Q: The site on prefoldin subunit 2 from Tylenchina is mostly helical and rich in charged and polar side chains, with small hydrophobic patches between them. How does a nanobody grip a surface so comfortable in water?

The target sequence is: MANASADQQKIVEGFQKLREQQQQTVSEITRLEAELRENQTVLKNIETLDGNRRCFRQLGDTLVEHKVHELIVILGEVITKFKDRLKELNDQVVERGKEINSYKEKNNIRLLSQKDVLEIQKKQALEKISQIGKQEK

The starting nanobody is: QVQLVESGGGLVQAGDSLRLSCAASGRDLDIYFMGWFRQAPGKERERVASINSLVGEIDYADSVKGRFTISRDNAKRTLYLQMNTLKPEDTAVYYCAARGSSPELYWGQGTQVTVSS

A: It has to cover those patches while finding partners for the polar groups it buries. All structures here are predictions, and the binding outcomes are computed from them, not measured. Numbering is sequential along each chain, not by an antibody scheme, and substitutions are always in the binder.

Q: What do Y32R and S102I do to the starting design?

A: Tyr32, in CDR1, hydrogen-bonds to and lies against the target's Glu33, while Ser102, in CDR3, grazes its Val26. Predicted affinity falls, and the mutant has no reliable pose. Arginine could pair with glutamate, but may be a poor replacement for a flat, rigid ring. The bulkier Ile102 could equally be responsible.

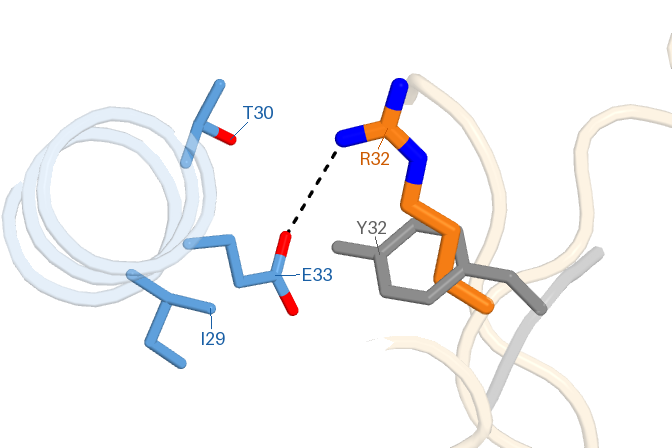
Y32R near target Ile29, Thr30 and Glu33, with the old side chain gray, the new one orange and target residues blue. The close-ups each come from a single predicted structure, whose polar contacts are dashed; the text goes by what most predictions agree on, which may be fewer bonds.

Q: What about S101D with P103E?

A: In CDR3, Ser101 brushes the target's Val26, and Pro103 rests on its Gln22, Gln23 and Val26. The pair is expected to hurt badly. No dependable pose emerges, but placing carboxylates beside a valine could carry a cost for stripping away their water.

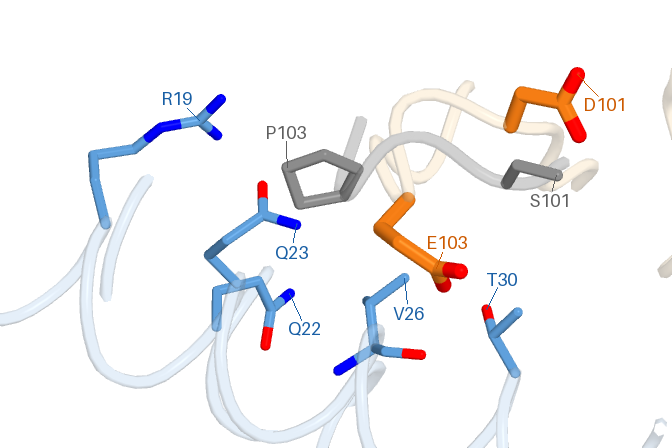
P103E and S101D overlaid on the earlier pose, near target Arg19, Gln22, Gln23, Val26 and Thr30.

Q: And Y32L with L54I?

A: Tyr32 engages the target's Glu33, and Leu54, in CDR2, lies across its Glu33 and Arg37. This mutant is expected to be a much weaker binder, with no clear placement. Leucine cannot supply tyrosine's hydrogen bond, which may matter, though the altered branching at 54 could contribute.

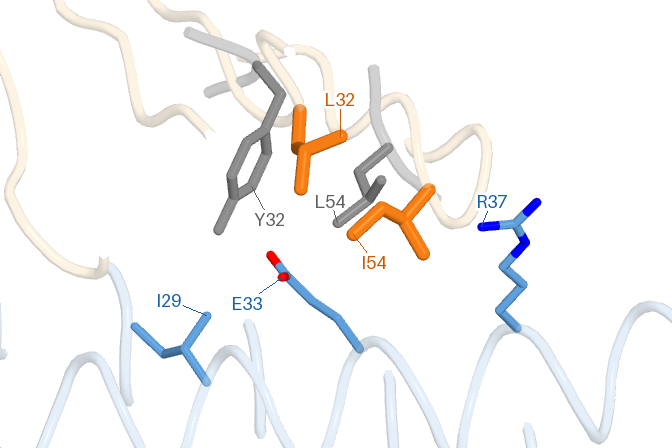
L54I and Y32L beside target Ile29, Glu33 and Arg37.

Q: How do Y32N and D59T fare?

A: Alongside Tyr32's bond to target Glu33, this changes Asp59 in CDR2, which forms a salt bridge with target Lys87. Predicted affinity falls steeply, and the pose is again uncertain. Asparagine is probably too short to stand in for tyrosine, and threonine has no charge to offer the lysine.

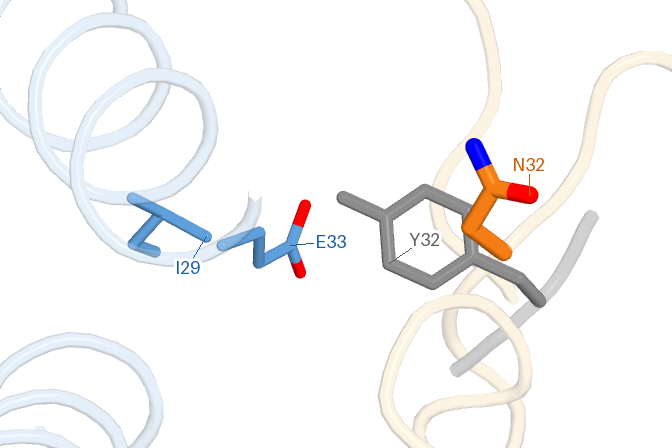
Y32N beside target Ile29 and Glu33.

Q: What happens with S50T and S101R?

A: Ser50, in CDR2, has no lasting contact, and Ser101 only skims the target's Val26. The combination is computed to be favorable and becomes the best design so far. Thr50 still makes no steady contact and Arg101 still just skims Val26, so the contacts leave the gain unexplained.

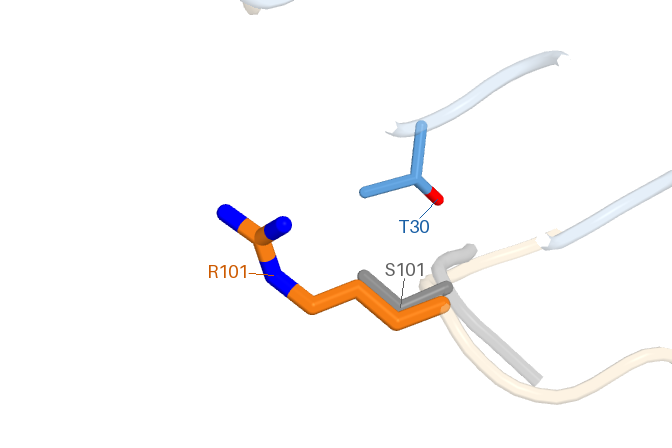
S101R near target Thr30.

Q: Suppose L54I and D59W are added to that design.

A: Leu54 covers the target's Glu33 and Arg37, and Asp59 pairs with its Lys87. These substitutions are predicted to be harmful and are not kept. The nanobody docks differently, with Ile54 on target Val73 and Gly76, and Trp59 on target Lys44. Swapping a small acid for a large ring may disfavor the original arrangement, but neither change is isolated.

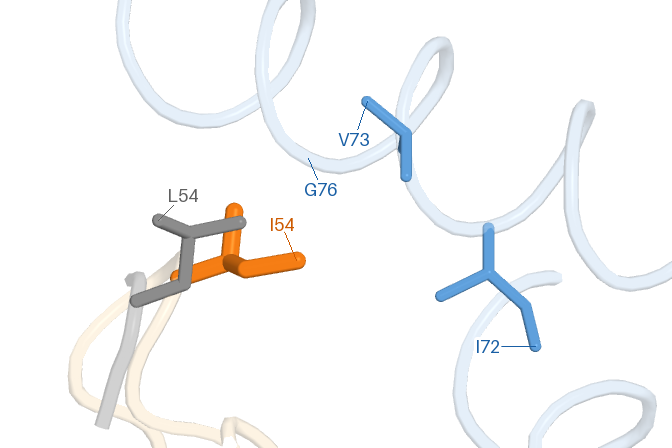
L54I near target Ile72, Val73 and Gly76, with the earlier binder overlaid on the mutant's pose.

Q: What of F33W with V55L?

A: Phe33, in CDR1, sits against the target's Asn90. Val55, in CDR2, nestles among target Glu33, Leu36 and Arg37, its backbone hydrogen-bonded to Gln40. The pair is predicted to be harmless but no improvement, so it is left behind. Both larger residues keep their packing partners. The binder's Glu57 takes over bonding to Gln40, while its Leu54 loses contact with Glu33. There seems to be room for modest growth, with no net reward.

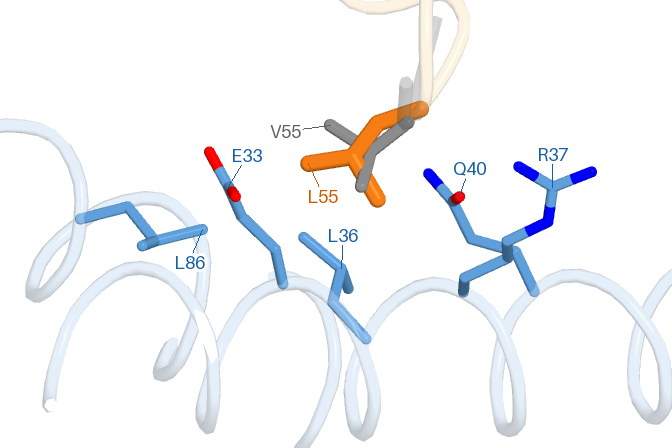
V55L among target Glu33, Leu36, Arg37, Gln40 and Leu86.

Q: And N52R with P103Q?

A: The binder's Asn52, in CDR2, hydrogen-bonds to target Glu33, and Pro103 leans on target Gln22 and Gln23. Predicted affinity falls, so both are dropped. In a different pose, Arg52 touches target Leu43 and forms a salt bridge with Glu47, while Gln103 hydrogen-bonds to target His69. Arginine may be too long for asparagine's place, and a new salt bridge elsewhere need not repay what is lost.

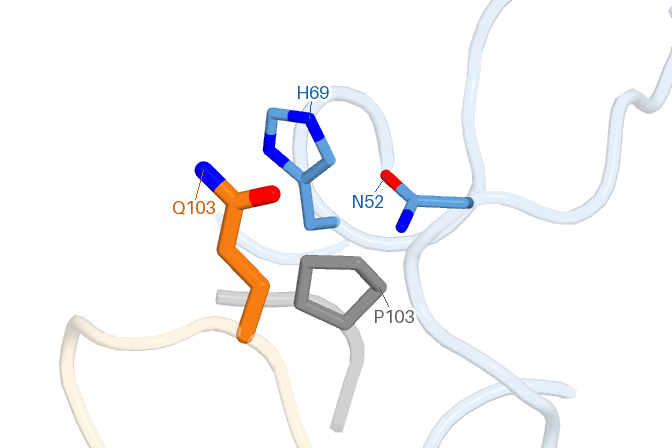
P103Q near the target's Asn52 and His69, with the earlier binder overlaid on the mutant's pose.

Q: What do G56N and L105V do?

A: Gly56, in CDR2, has no regular partner, and Leu105, in CDR3, rests on the target's Val94. Together they are expected to help, and this mutant is now the best design so far. Asn56 makes no steady contact, but Val105 settles against target Val93 and Gly97. Framework Arg45 now packs against target Lys98 despite their like charges, and Pro103's backbone bonds to target Gln22. The shorter valine may let the surfaces sit closer, though Asn56 could act through loop shape.

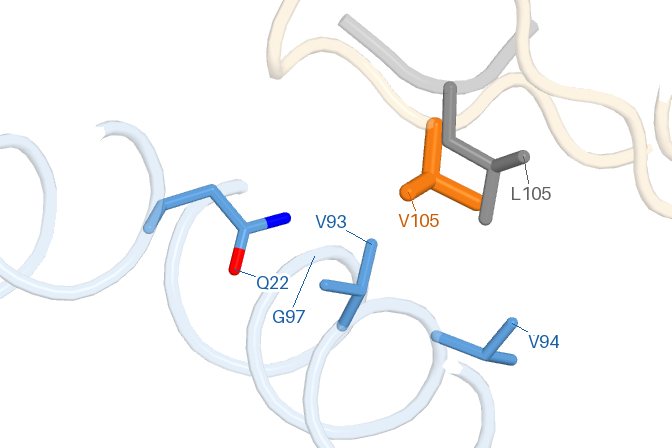
L105V near target Gln22, Val93, Val94 and Gly97.

Q: How does that design respond to Y32N with D59Y?

A: Tyr32 still bonds to target Glu33, while Asp59 now only brushes target Lys87. The mutant is computed to be strongly unfavorable. Asn32 has no steady contact, consistent with insufficient reach. Tyr59 lies against Lys87 but cannot complement its charge, so either substitution could be costly.

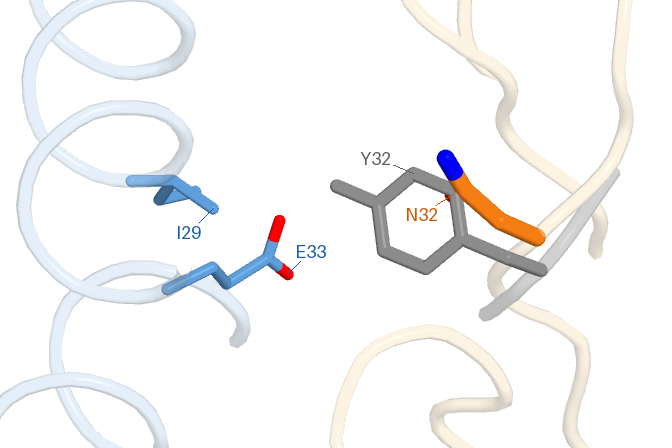
Y32N next to target Ile29 and Glu33.

Q: What about D59Q and R99F?

A: Asp59 lightly touches the target's Lys87, and Arg99, in CDR3, hydrogen-bonds to its Asn90 and packs against Val93. A much weaker binder is expected. Phe99 covers target Asn90, Val93 and Val94, but the pose shifts, Gln59 has no steady partner, and Tyr32 loses Glu33. Added hydrophobic contact, including Phe33 on target Val94, apparently fails to make up for the disturbed polar contacts.

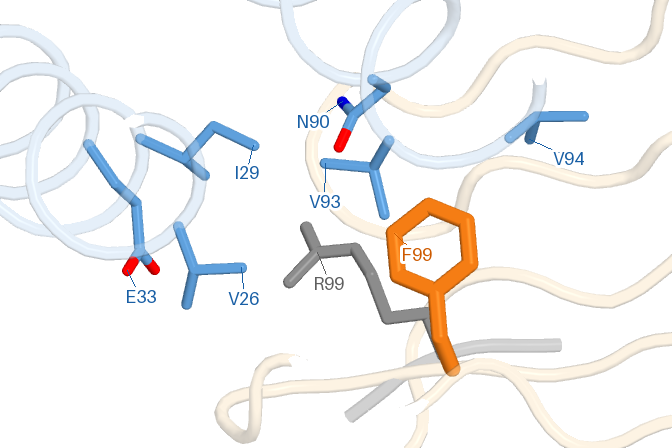
R99F with target Val26, Ile29, Glu33, Asn90, Val93 and Val94.

Q: And D30S with V55I?

A: Asp30, in CDR1, makes no steady contact. Val55 touches target Glu33 and Leu36, with its backbone bonded to Gln40. Predicted affinity holds roughly level, and neither is carried forward. Ser30 also has no steady partner, Ile55 keeps valine's contacts and reaches target Arg37, and Asp59 regains its salt bridge to target Lys87. Isoleucine shares valine's branching, which probably makes it an easy fit.

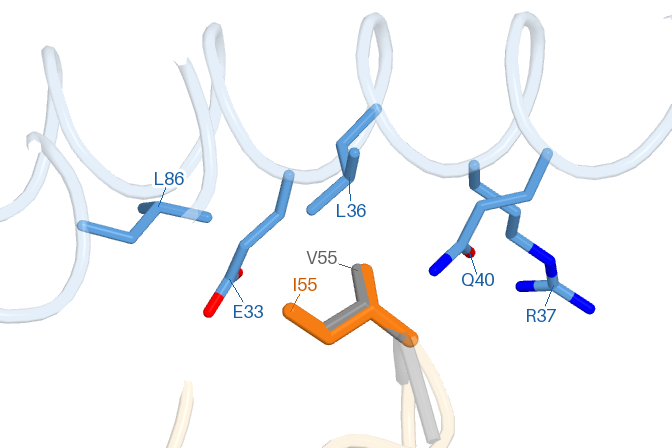
V55I among target Glu33, Leu36, Arg37, Gln40 and Leu86.

Q: How about S102I with P103H?

A: Ser102 grazes the target's Val26. Pro103 rests on its Gln22 and Gln23 and bonds to Gln22 through the backbone. These are expected to hurt severely, leaving no trustworthy pose. Both mutants containing Ile102 fare poorly, so bulk there may crowd the loop, but histidine's ring could also be at fault.

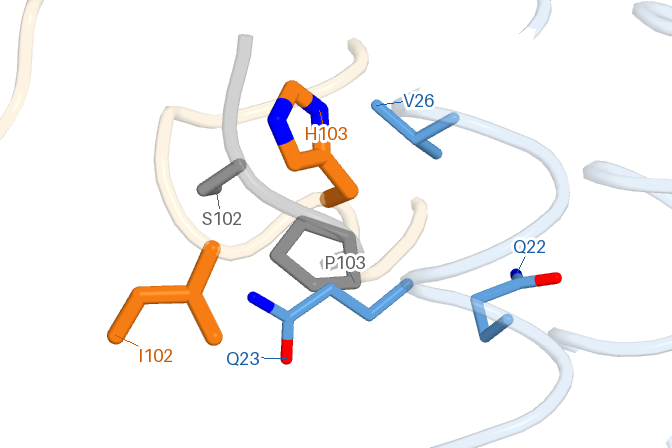
P103H and S102I near target Gln22, Gln23 and Val26.

Q: What follows from D59Y and R101K?

A: Asp59 and Arg101 make only glancing contact with target Lys87 and Val26, respectively. Predicted affinity falls sharply. Tyr59 lies on Lys87, and Lys101 skims Val26 and target Thr30. Elsewhere, Arg45 loses target Lys98 and Val105 loses target Gly97. Tyr59 is common to this and another much poorer mutant, which casts suspicion on it without clearing the lysine.

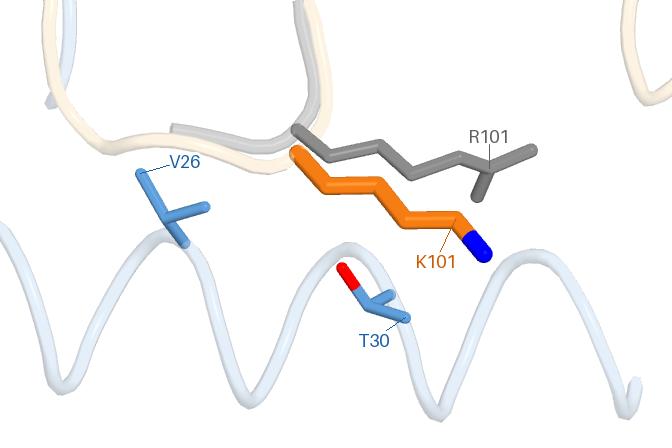
R101K near target Val26 and Thr30.

Q: And L54E with D59E?

A: Here Leu54 just brushes the target's Glu33 and Arg37, as Asp59 does its Lys87. The pair is computed to be neutral, so the best design so far stands. Glu59 remains a light contact, while salt bridges form from Glu54 to target Arg37, Arg101 to target Glu33, and Glu104 to target Arg19. Exposed ion pairs compete with water, which may be why they add so little. Keeping an acid at 59 may explain why this replacement is tolerated.

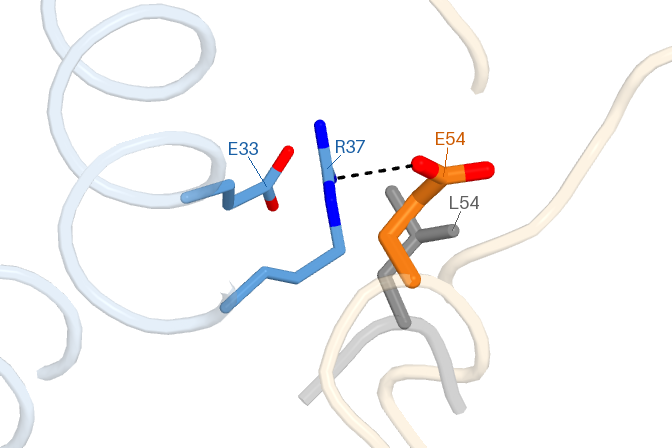
L54E beside target Glu33 and Arg37.

Q: What do F33L and V55M do?

A: Phe33 lies on the target's Asn90, and Val55 touches its Glu33 and Leu36, with a backbone bond to Gln40. The mutant is predicted to be very harmful to the interaction, and no pose is convincing. Since tryptophan at 33 and leucine or isoleucine at 55 are tolerated, the cause may be the missing aromatic ring, methionine's long unbranched chain, or both.

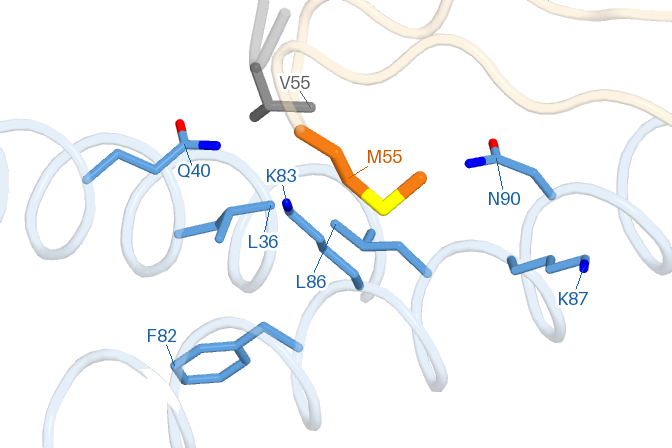
V55M overlaid on the earlier pose, near target Leu36, Gln40, Phe82, Lys83, Leu86, Lys87 and Asn90.

Q: What about M34L with P103M?

A: Met34, in CDR1, has no steady target contact. Pro103 rests on target Gln22 and Gln23, its backbone bonded to Gln22. A stronger binder is expected, and both substitutions are kept. Leu34 makes no steady contact either, whereas Met103 preserves proline's contacts and extends to target Arg19. Its flexible, nonpolar chain may suit the carbon stretches of these polar residues, though Leu34 could contribute indirectly. Arg47 now packs on target Lys87, Val105 moves from target Val93 to Val94, and Trp107 bonds to Val94's backbone. Arg99 gives up its bond to target Asn90.

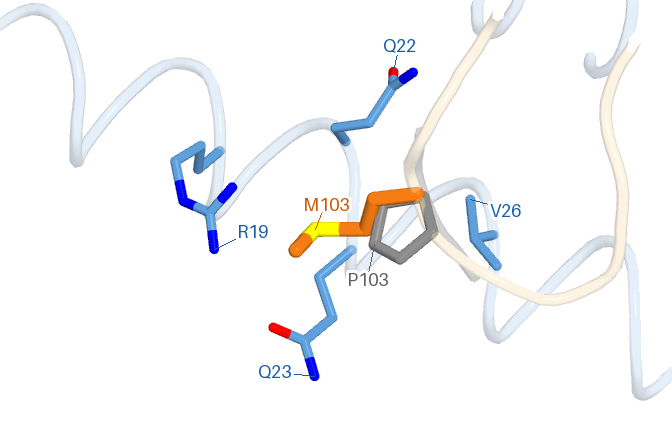
P103M near target Arg19, Gln22, Gln23 and Val26.

Q: Which design is best overall?

A: The one carrying M34L, S50T, G56N, S101R, P103M and L105V. Its predicted affinity is far above the starting design's, and its modelled interface is confident.

Its sequence is: QVQLVESGGGLVQAGDSLRLSCAASGRDLDIYFLGWFRQAPGKERERVATINSLVNEIDYADSVKGRFTISRDNAKRTLYLQMNTLKPEDTAVYYCAARGRSMEVYWGQGTQVTVSS

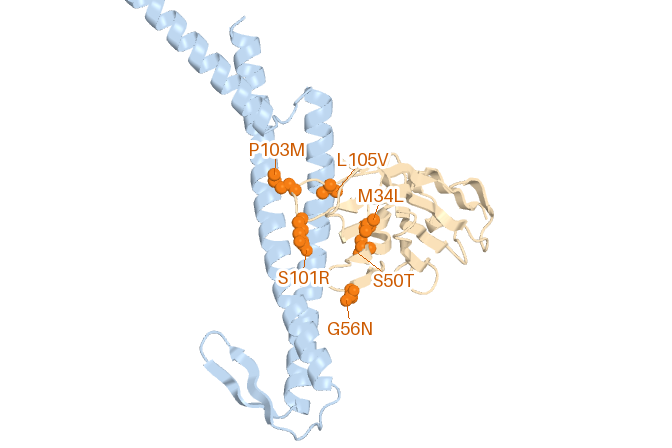
The final complex, with the target pale blue, the binder pale orange and side chains differing from the start as orange spheres.

Q: So what does this target want from a binder?

A: The predictions favor hydrophobic cover for the target's Val94, supplied by Phe33, Phe37, Val105 and Trp107, with polar partners around it. Binder Tyr32 and Asn52 hydrogen-bond to target Glu33. Acids at 57 and 59 meet target Lys83 and Lys87, and framework Arg45 and Arg47 meet target Glu95 and Asp91. An aromatic ring appears to suit 33, and a branched aliphatic residue suits 55, against target Leu36. In CDR3, the favored combination has arginine at 99 and 101, serine at 102, methionine at 103 and compact valine at 105.

The predictions disfavor mutants that replace Tyr32, remove the acid at 59, put isoleucine at 54 or 102, or put glutamate, glutamine or histidine at 103. Extra salt bridges bring no assured gain. Because every substitution comes paired with another, these preferences remain inferences about individual positions.